The site on this bacterial DUF1499 domain-containing protein poses a problem of mixed chemistry. Built largely from loops, it sets aromatic and aliphatic side chains beside charges and exposed backbone groups. A binder must cover the greasy parts without leaving buried polar groups unpaired.

Target sequence: MFNFTGERPSNLGVTDGKLAACPGTPNCVNSQSDNTQSKIEPLPAKSIAEIKQVVESMDRTTIIEETDNYLYAEFKSKLMGYVDDVEFYLDPGAGVVQVRSASRLGKSDLGVNRKRVEEIRSKLQ

The starting design is a 65-residue minibinder: QNDDDEEDELIEEMLAEFERAIRHFEEMFEENGAAGDAPDPEALEFYLFLKRMYEFLKRIFEKRQ

In silico complex, binder last:
């Protein structure tokens, strides 16, 4: 039987005020990206606790790491078990929450990662 | 009314997941071909199953509209 979970990436987190770059495939969005394909608007400045509350209200989520300015969660799909990795960084210099949402497997996600970030944006407001 | 909307949302989620998986196998088959590797027969069978299920579910959804 096929396993769509993939492996948790080892390169996530915040380095020099930046979330990991997207690898150039359409299944990754990052608010700090210069690439128009992966670029997404950052989230409004909310506390990590507020973002965590929204994430925990959404289906099939697991919080992996939480600090005062960073949150990392896994989102698992219902049928096939795809895991997408979602990160939030409360950026003091920019006054926003930077966000990265990326699939582990494949190249195309049919807009799932972008749609997820927009759903989170809606729920924060 | 609300039950119909919930069922349609579930069907749309299922369609999206099947489509994502089908696309994933197509990408894998393209990479295998570029590397000179034959596709895994079990992967090909599952891919064809997914395509049949997707078309079936798509017809059900369209009839409900």

Its first helix lies along the target's strand residues S77 and Y82 and the loops carrying L79 and L110, while its second helix reaches target F2. Every structure and every effect on binding here is a computed judgment of a modelled interface, not a measurement. Each mutant is made from the best design so far and compared with it, and replacement positions always refer to the binder.

## Positions 16, 20 and 23

Would dropping a mutant with A to T at position 16, R to I at position 20 and R to L at position 23 mean missing a better binder?

Yes, it is predicted to bind better and becomes the best design so far. Binder R20 lay against target Y82, formed a salt bridge with D84 and hydrogen-bonded to S103. Isoleucine gives up those polar bonds but packs against Y82, D109 and L110. Binder T16 and L23 also settle against target L110, with L23 reaching S108. Covering this hydrophobic patch probably helps, though no single replacement can take the credit.

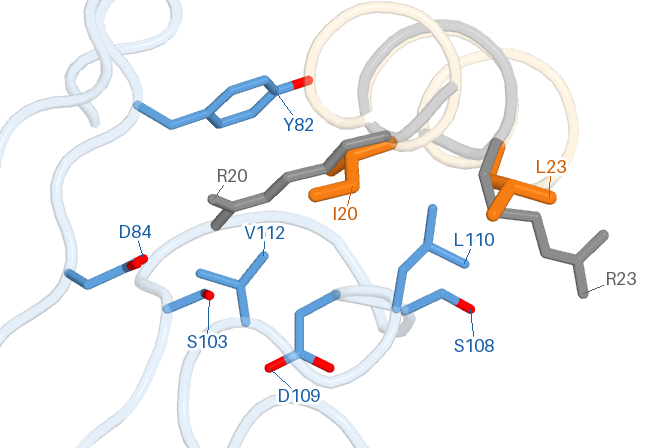
R to I at position 20 and R to L at position 23 near target Y82, D84 and L110, with old side chains gray, new ones orange and target residues blue. These views use one predicted model apiece and draw its polar contacts as dashes; the description keeps to bonds found in a majority of the models.

## Positions 20 and 42

How do I to Y at position 20 and E to I at position 42 affect affinity?

Predicted affinity falls sharply. The tyrosine keeps target Y82 and D109 and hydrogen-bonds to S103 and the L105 backbone, but loses L110. Position 42 only grazes the target either way, so the likelier cause is an aromatic ring fitting poorly where a branched aliphatic chain sat.

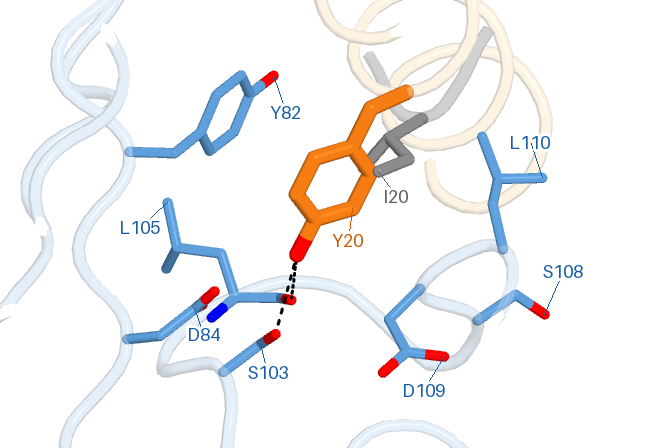
I to Y at position 20, with target Y82, S103, L105 and L110.

## Positions 17 and 43

Are E to W at position 17 and A to G at position 43 tolerated without loss of affinity?

No, the predicted loss is large. Binder E17 hydrogen-bonds to target S77 and the backbone of K78, L79 and M80, an arrangement well suited to a carboxylate. Tryptophan lies against S77, Y82 and V112 but makes none of those bonds. Glycine also loosens the second helix's contact with target F2, so both replacements may contribute.

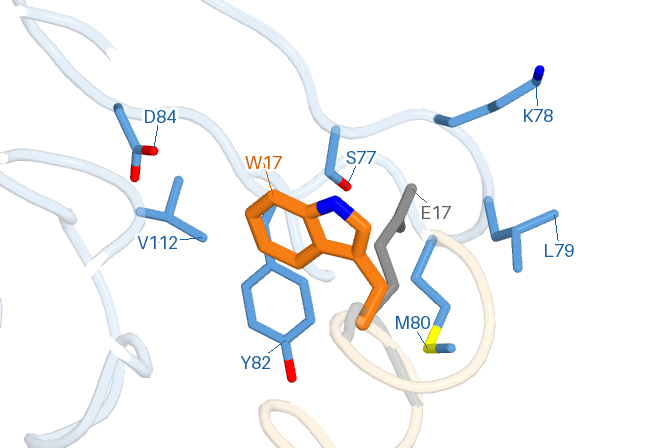
E to W at position 17, with target S77 to M80, Y82 and V112.

## Positions 16, 19 and 42

Is a better binder lost if we set aside T to H at position 16, E to D at position 19 and E to R at position 42?

No, predicted binding declines. Binder H16 keeps target L110 and adds V112, D19 still touches L110, and position 42 stays at the fringe of F2. These contacts do not explain the decline.

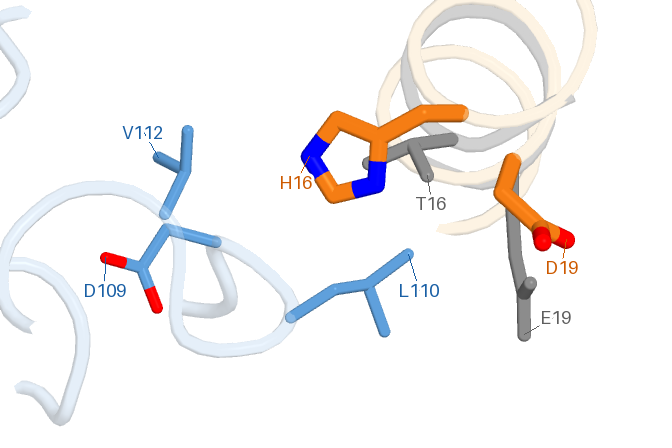
T to H at position 16 and E to D at position 19, with target L110 and V112.

## Positions 16, 27 and 42

What happens to affinity with T to K at position 16, E to Y at position 27 and E to R at position 42?

Computed affinity decreases. The lysine leaves target L110 and sits near target K115, where like charges may repel. Binder Y27 still packs against and hydrogen-bonds to target K107 but loses the glutamate's bond to S108, while R42 remains peripheral. Binder A21 and H24 also lose target Y82 and L105, respectively.

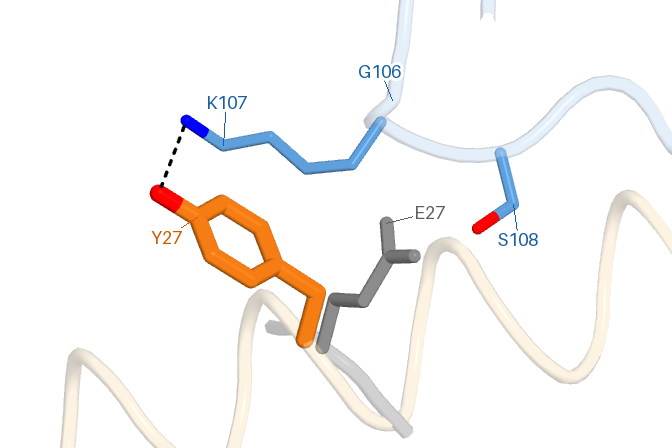
E to Y at position 27, with target G106, K107 and S108.

## Position 14

Can the binder take M to L at position 14 without losing affinity?

Yes, predicted affinity is about unchanged, and the methionine stays. Leucine rests against target L79, which methionine only brushes in this design. Either hydrophobic side chain seems adequate here.

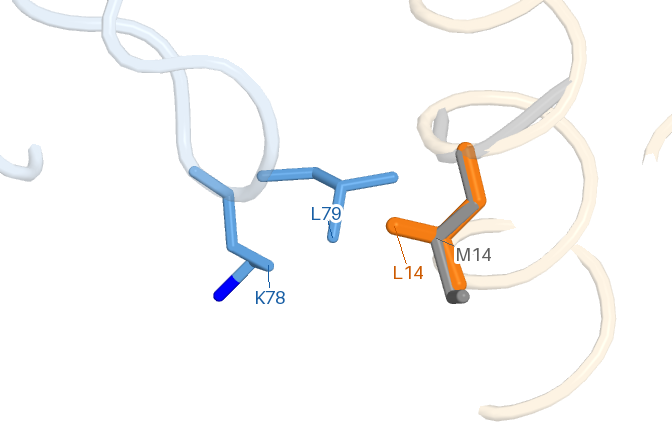
M to L at position 14, with target K78 and L79.

## Position 46

Would discarding F to H at position 46 mean overlooking a better binder?

No, modelled binding weakens. On the second helix, binder F46 packs against target F2 and F4, whereas histidine reaches only F2. Binder F25 and A43 also lose F2, although L50 gains it. A smaller, more polar ring probably holds this aromatic cluster together less well.

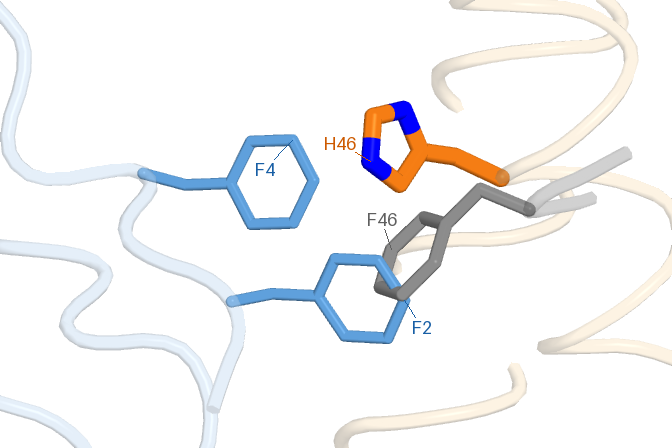
F to H at position 46, with target F2 and F4.

## Positions 13, 27 and 46

What effect do E to D at position 13, E to T at position 27 and F to Q at position 46 have on affinity?

Predicted affinity drops. The shorter aspartate loses the salt bridge to target R60, threonine loses the hydrogen bonds to target K107 and S108, and glutamine loses target F4. That last change echoes the histidine mutant, but the separate costs cannot be untangled.

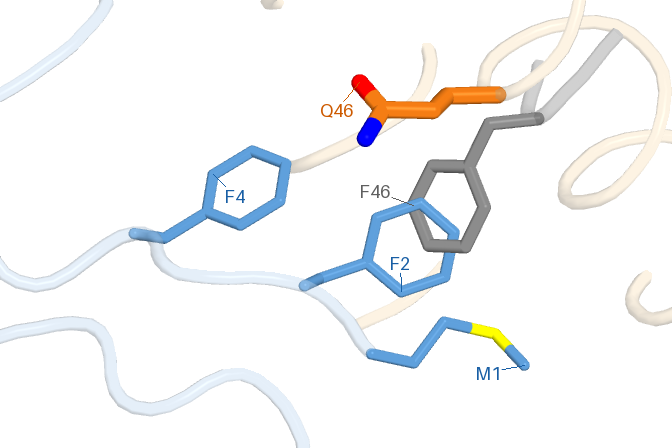
F to Q at position 46, with target M1, F2 and F4.

## Position 42

Is E to Q at position 42 tolerated?

Yes, computed affinity stays about the same, and the replacement is not carried forward. Both side chains merely skim target F2, suggesting that the negative charge contributes little.

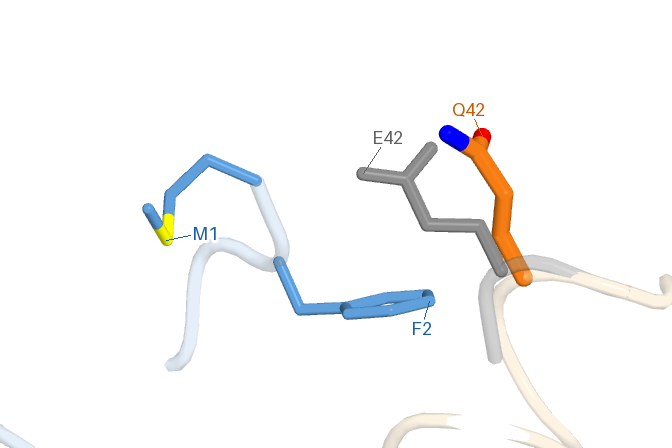
E to Q at position 42, with target M1 and F2.

## Position 24

If we leave out H to L at position 24, do we miss a better binder?

Yes, predicted binding improves, and this mutant becomes the best design so far. Histidine here packs only against target L105, while leucine engages F4, Y82 and L105. A nonpolar side chain plausibly suits the space between these hydrophobic groups better than a polar ring. Binder E17 also gains packing and a backbone hydrogen bond with target Y82.

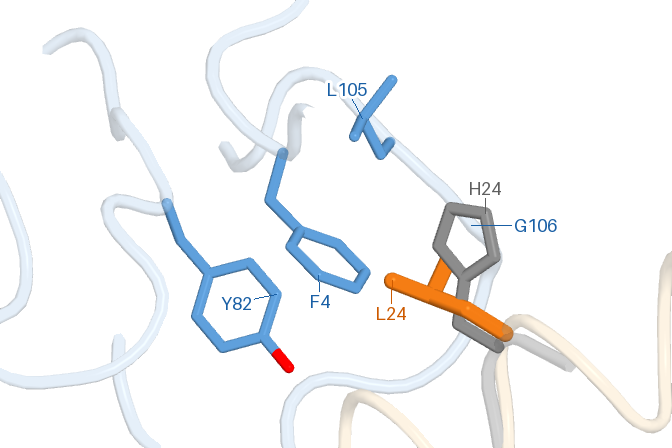
H to L at position 24, with target F4, Y82 and L105.

## Positions 17, 21 and 24

How does affinity respond to E to W at position 17, A to W at position 21 and L to W at position 24?

It is predicted to fall steeply, and the mutant has no reliable modelled placement on the target. The original residues sit close against target S77 to M80, F4, Y82 and L105. Tryptophans probably crowd this face while removing the glutamate's hydrogen bonds, but no new contacts can be trusted.

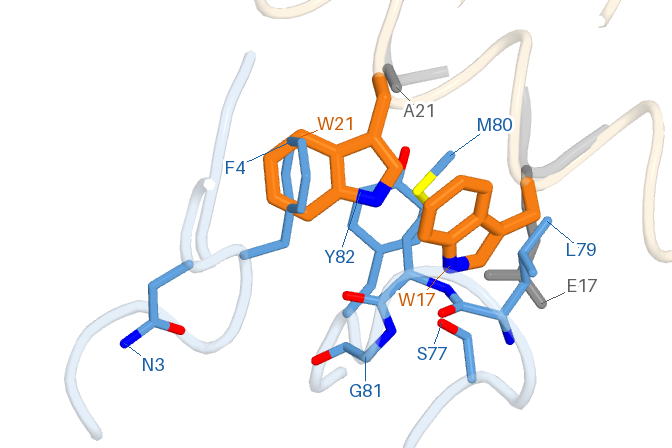
E to W at position 17 and A to W at position 21, overlaid on the earlier design's pose near target F4, M80 and Y82.

## Position 20

Does affinity survive I to A at position 20?

No, predicted affinity drops a long way. Alanine keeps target Y82 but cannot reach D109 or L110, and binder E17 and L24 stop packing against Y82. This lone replacement suggests that isoleucine's bulk both fills the space between strand and loop and supports its neighbors.

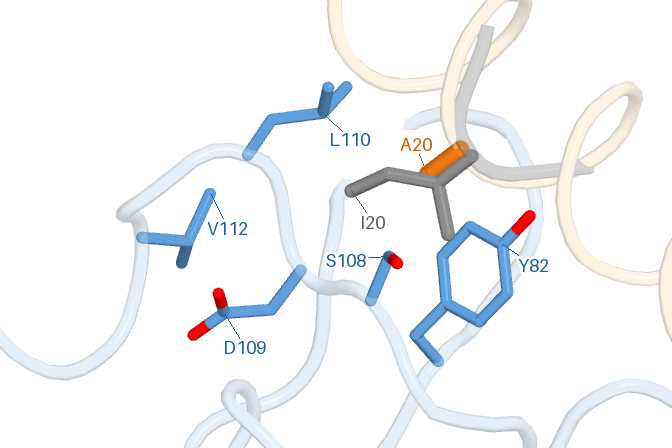
I to A at position 20, with target Y82, D109 and L110.

## Position 27

Would passing over E to M at position 27 cost us a better binder?

No, it is predicted to bind about the same, so glutamate stays. Methionine gives up the hydrogen bond to the target's K107 backbone and packs against G106 and K107. Either the bond matters little or the packing makes up for it.

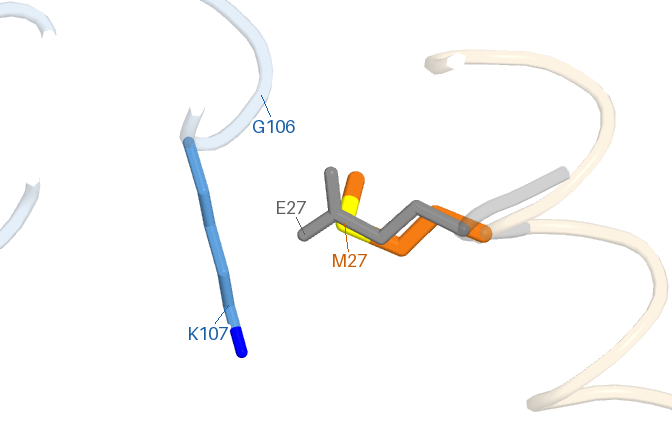
E to M at position 27, with target G106 and K107.

## Positions 23, 27 and 42

How do L to G at position 23, E to H at position 27 and E to K at position 42 change affinity?

Computed affinity decreases. Glycine loses the leucine's light touch on target S108 and L110, histidine keeps no stable contact with K107, and lysine stays marginal beside F2. Releasing this target loop is a plausible cause, and glycine may also loosen the helix.

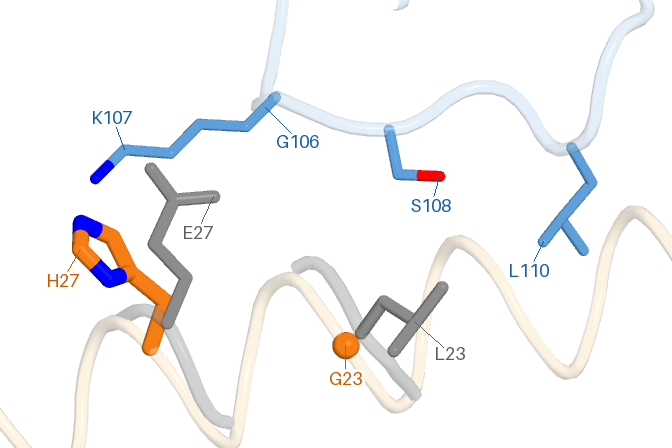
L to G at position 23 and E to H at position 27, with target K107, S108 and L110.

## Positions 18, 20 and 46

Are F to L at position 18, I to A at position 20 and F to Y at position 46 tolerated together?

No, predicted affinity is lost. Leucine keeps target L79 but loses M80, alanine again loses D109 and L110, and tyrosine retains F2 and F4. The decline is milder than with the alanine alone, for reasons the contacts do not reveal.

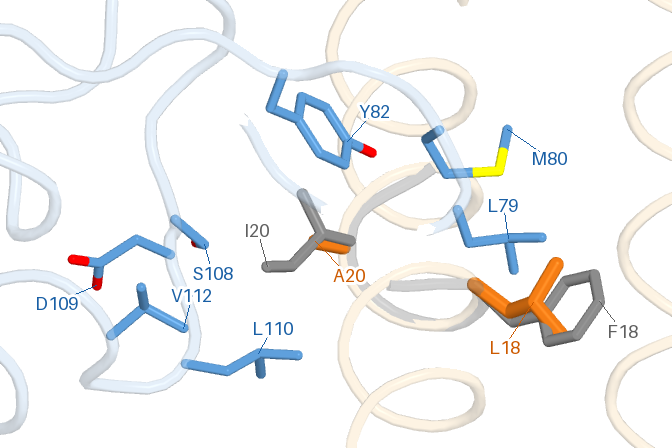
F to L at position 18 and I to A at position 20, with target L79, M80, Y82 and L110.

## Positions 19 and 21

Would dropping E to G at position 19 and A to G at position 21 mean missing a better binder?

Yes, predicted binding improves, making this the best design so far. Position 19 largely lets go of target L110, and position 21 loses F4 but keeps its backbone hydrogen bond to Y82. Meanwhile binder L23 packs against target L110, and F46 and L50 gain M80, although F18 loses L79. Glycine usually destabilizes helices, but here the extra room may let the binder settle more snugly. Neither replacement is tested alone.

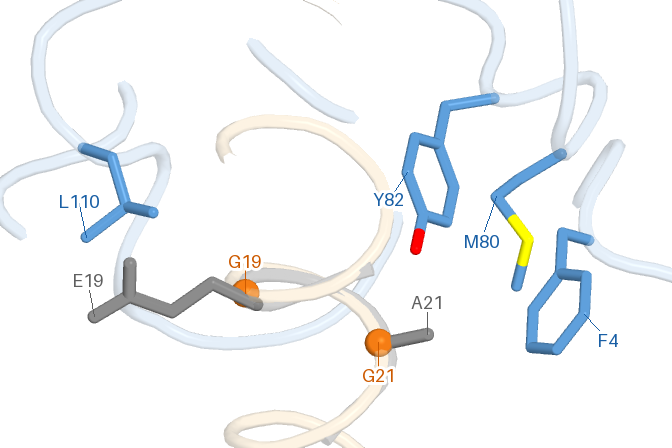
E to G at position 19 and A to G at position 21, with target F4, M80, Y82 and L110.

## Positions 17 and 23

What do E to K at position 17 and L to I at position 23 do to affinity?

Predicted affinity decreases greatly. Lysine still touches target S77 and Y82, but its amine cannot accept hydrogen bonds as the carboxylate does, and the bonds to S77 and the K78 to M80 backbone vanish. Binder E13 also loses its salt bridge to target R60. Isoleucine keeps L110 and adds S108, so the lysine is the likelier cause.

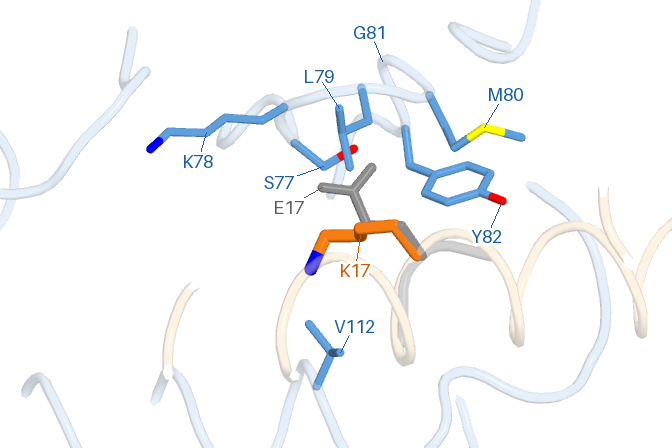
E to K at position 17, with target S77 to M80 and Y82.

## What this target wants

The best design overall carries T16, G19, I20, G21, L23 and L24, and is predicted to bind far better than the start, with a confidently modelled interface.

Final sequence: QNDDDEEDELIEEMLTEFGIGILLFEEMFEENGAAGDAPDPEALEFYLFLKRMYEFLKRIFEKRQ

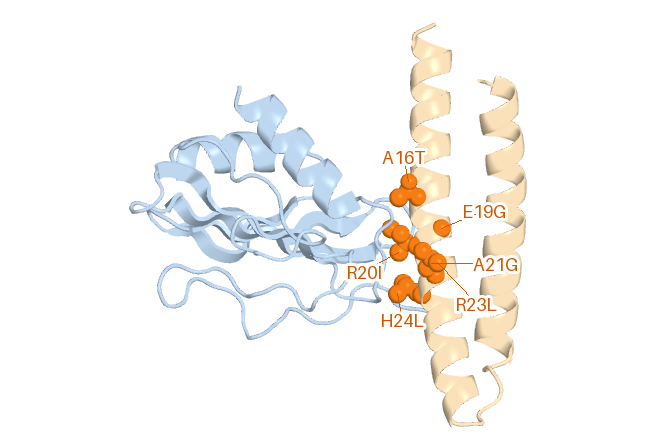
The final complex, with the target pale blue, the binder pale orange and side chains that differ from the start as orange spheres.

The predictions favor a polar anchor beside a closely fitted hydrophobic face. The anchor appears to be binder E17, bonded to target S77 and the K78 to M80 backbone. Every mutant replacing it fares far worse, though each carries other changes. The face calls for medium-sized aliphatic side chains: binder I20 against target Y82 and L110, and L24 among F4, Y82 and L105, with L23 alongside. Binder F46, together with F25, supplies aromatic packing against target F2 and F4, and glycines at positions 19 and 21 are favored as a pair.

The edges look more forgiving, accepting leucine at position 14, methionine at 27 and glutamine at 42. The predictions argue against shrinking position 20 or putting a small polar ring at 46. Less directly, they discourage bulky aromatics at positions 17, 20, 21 and 24, and lysine at 16 or 17.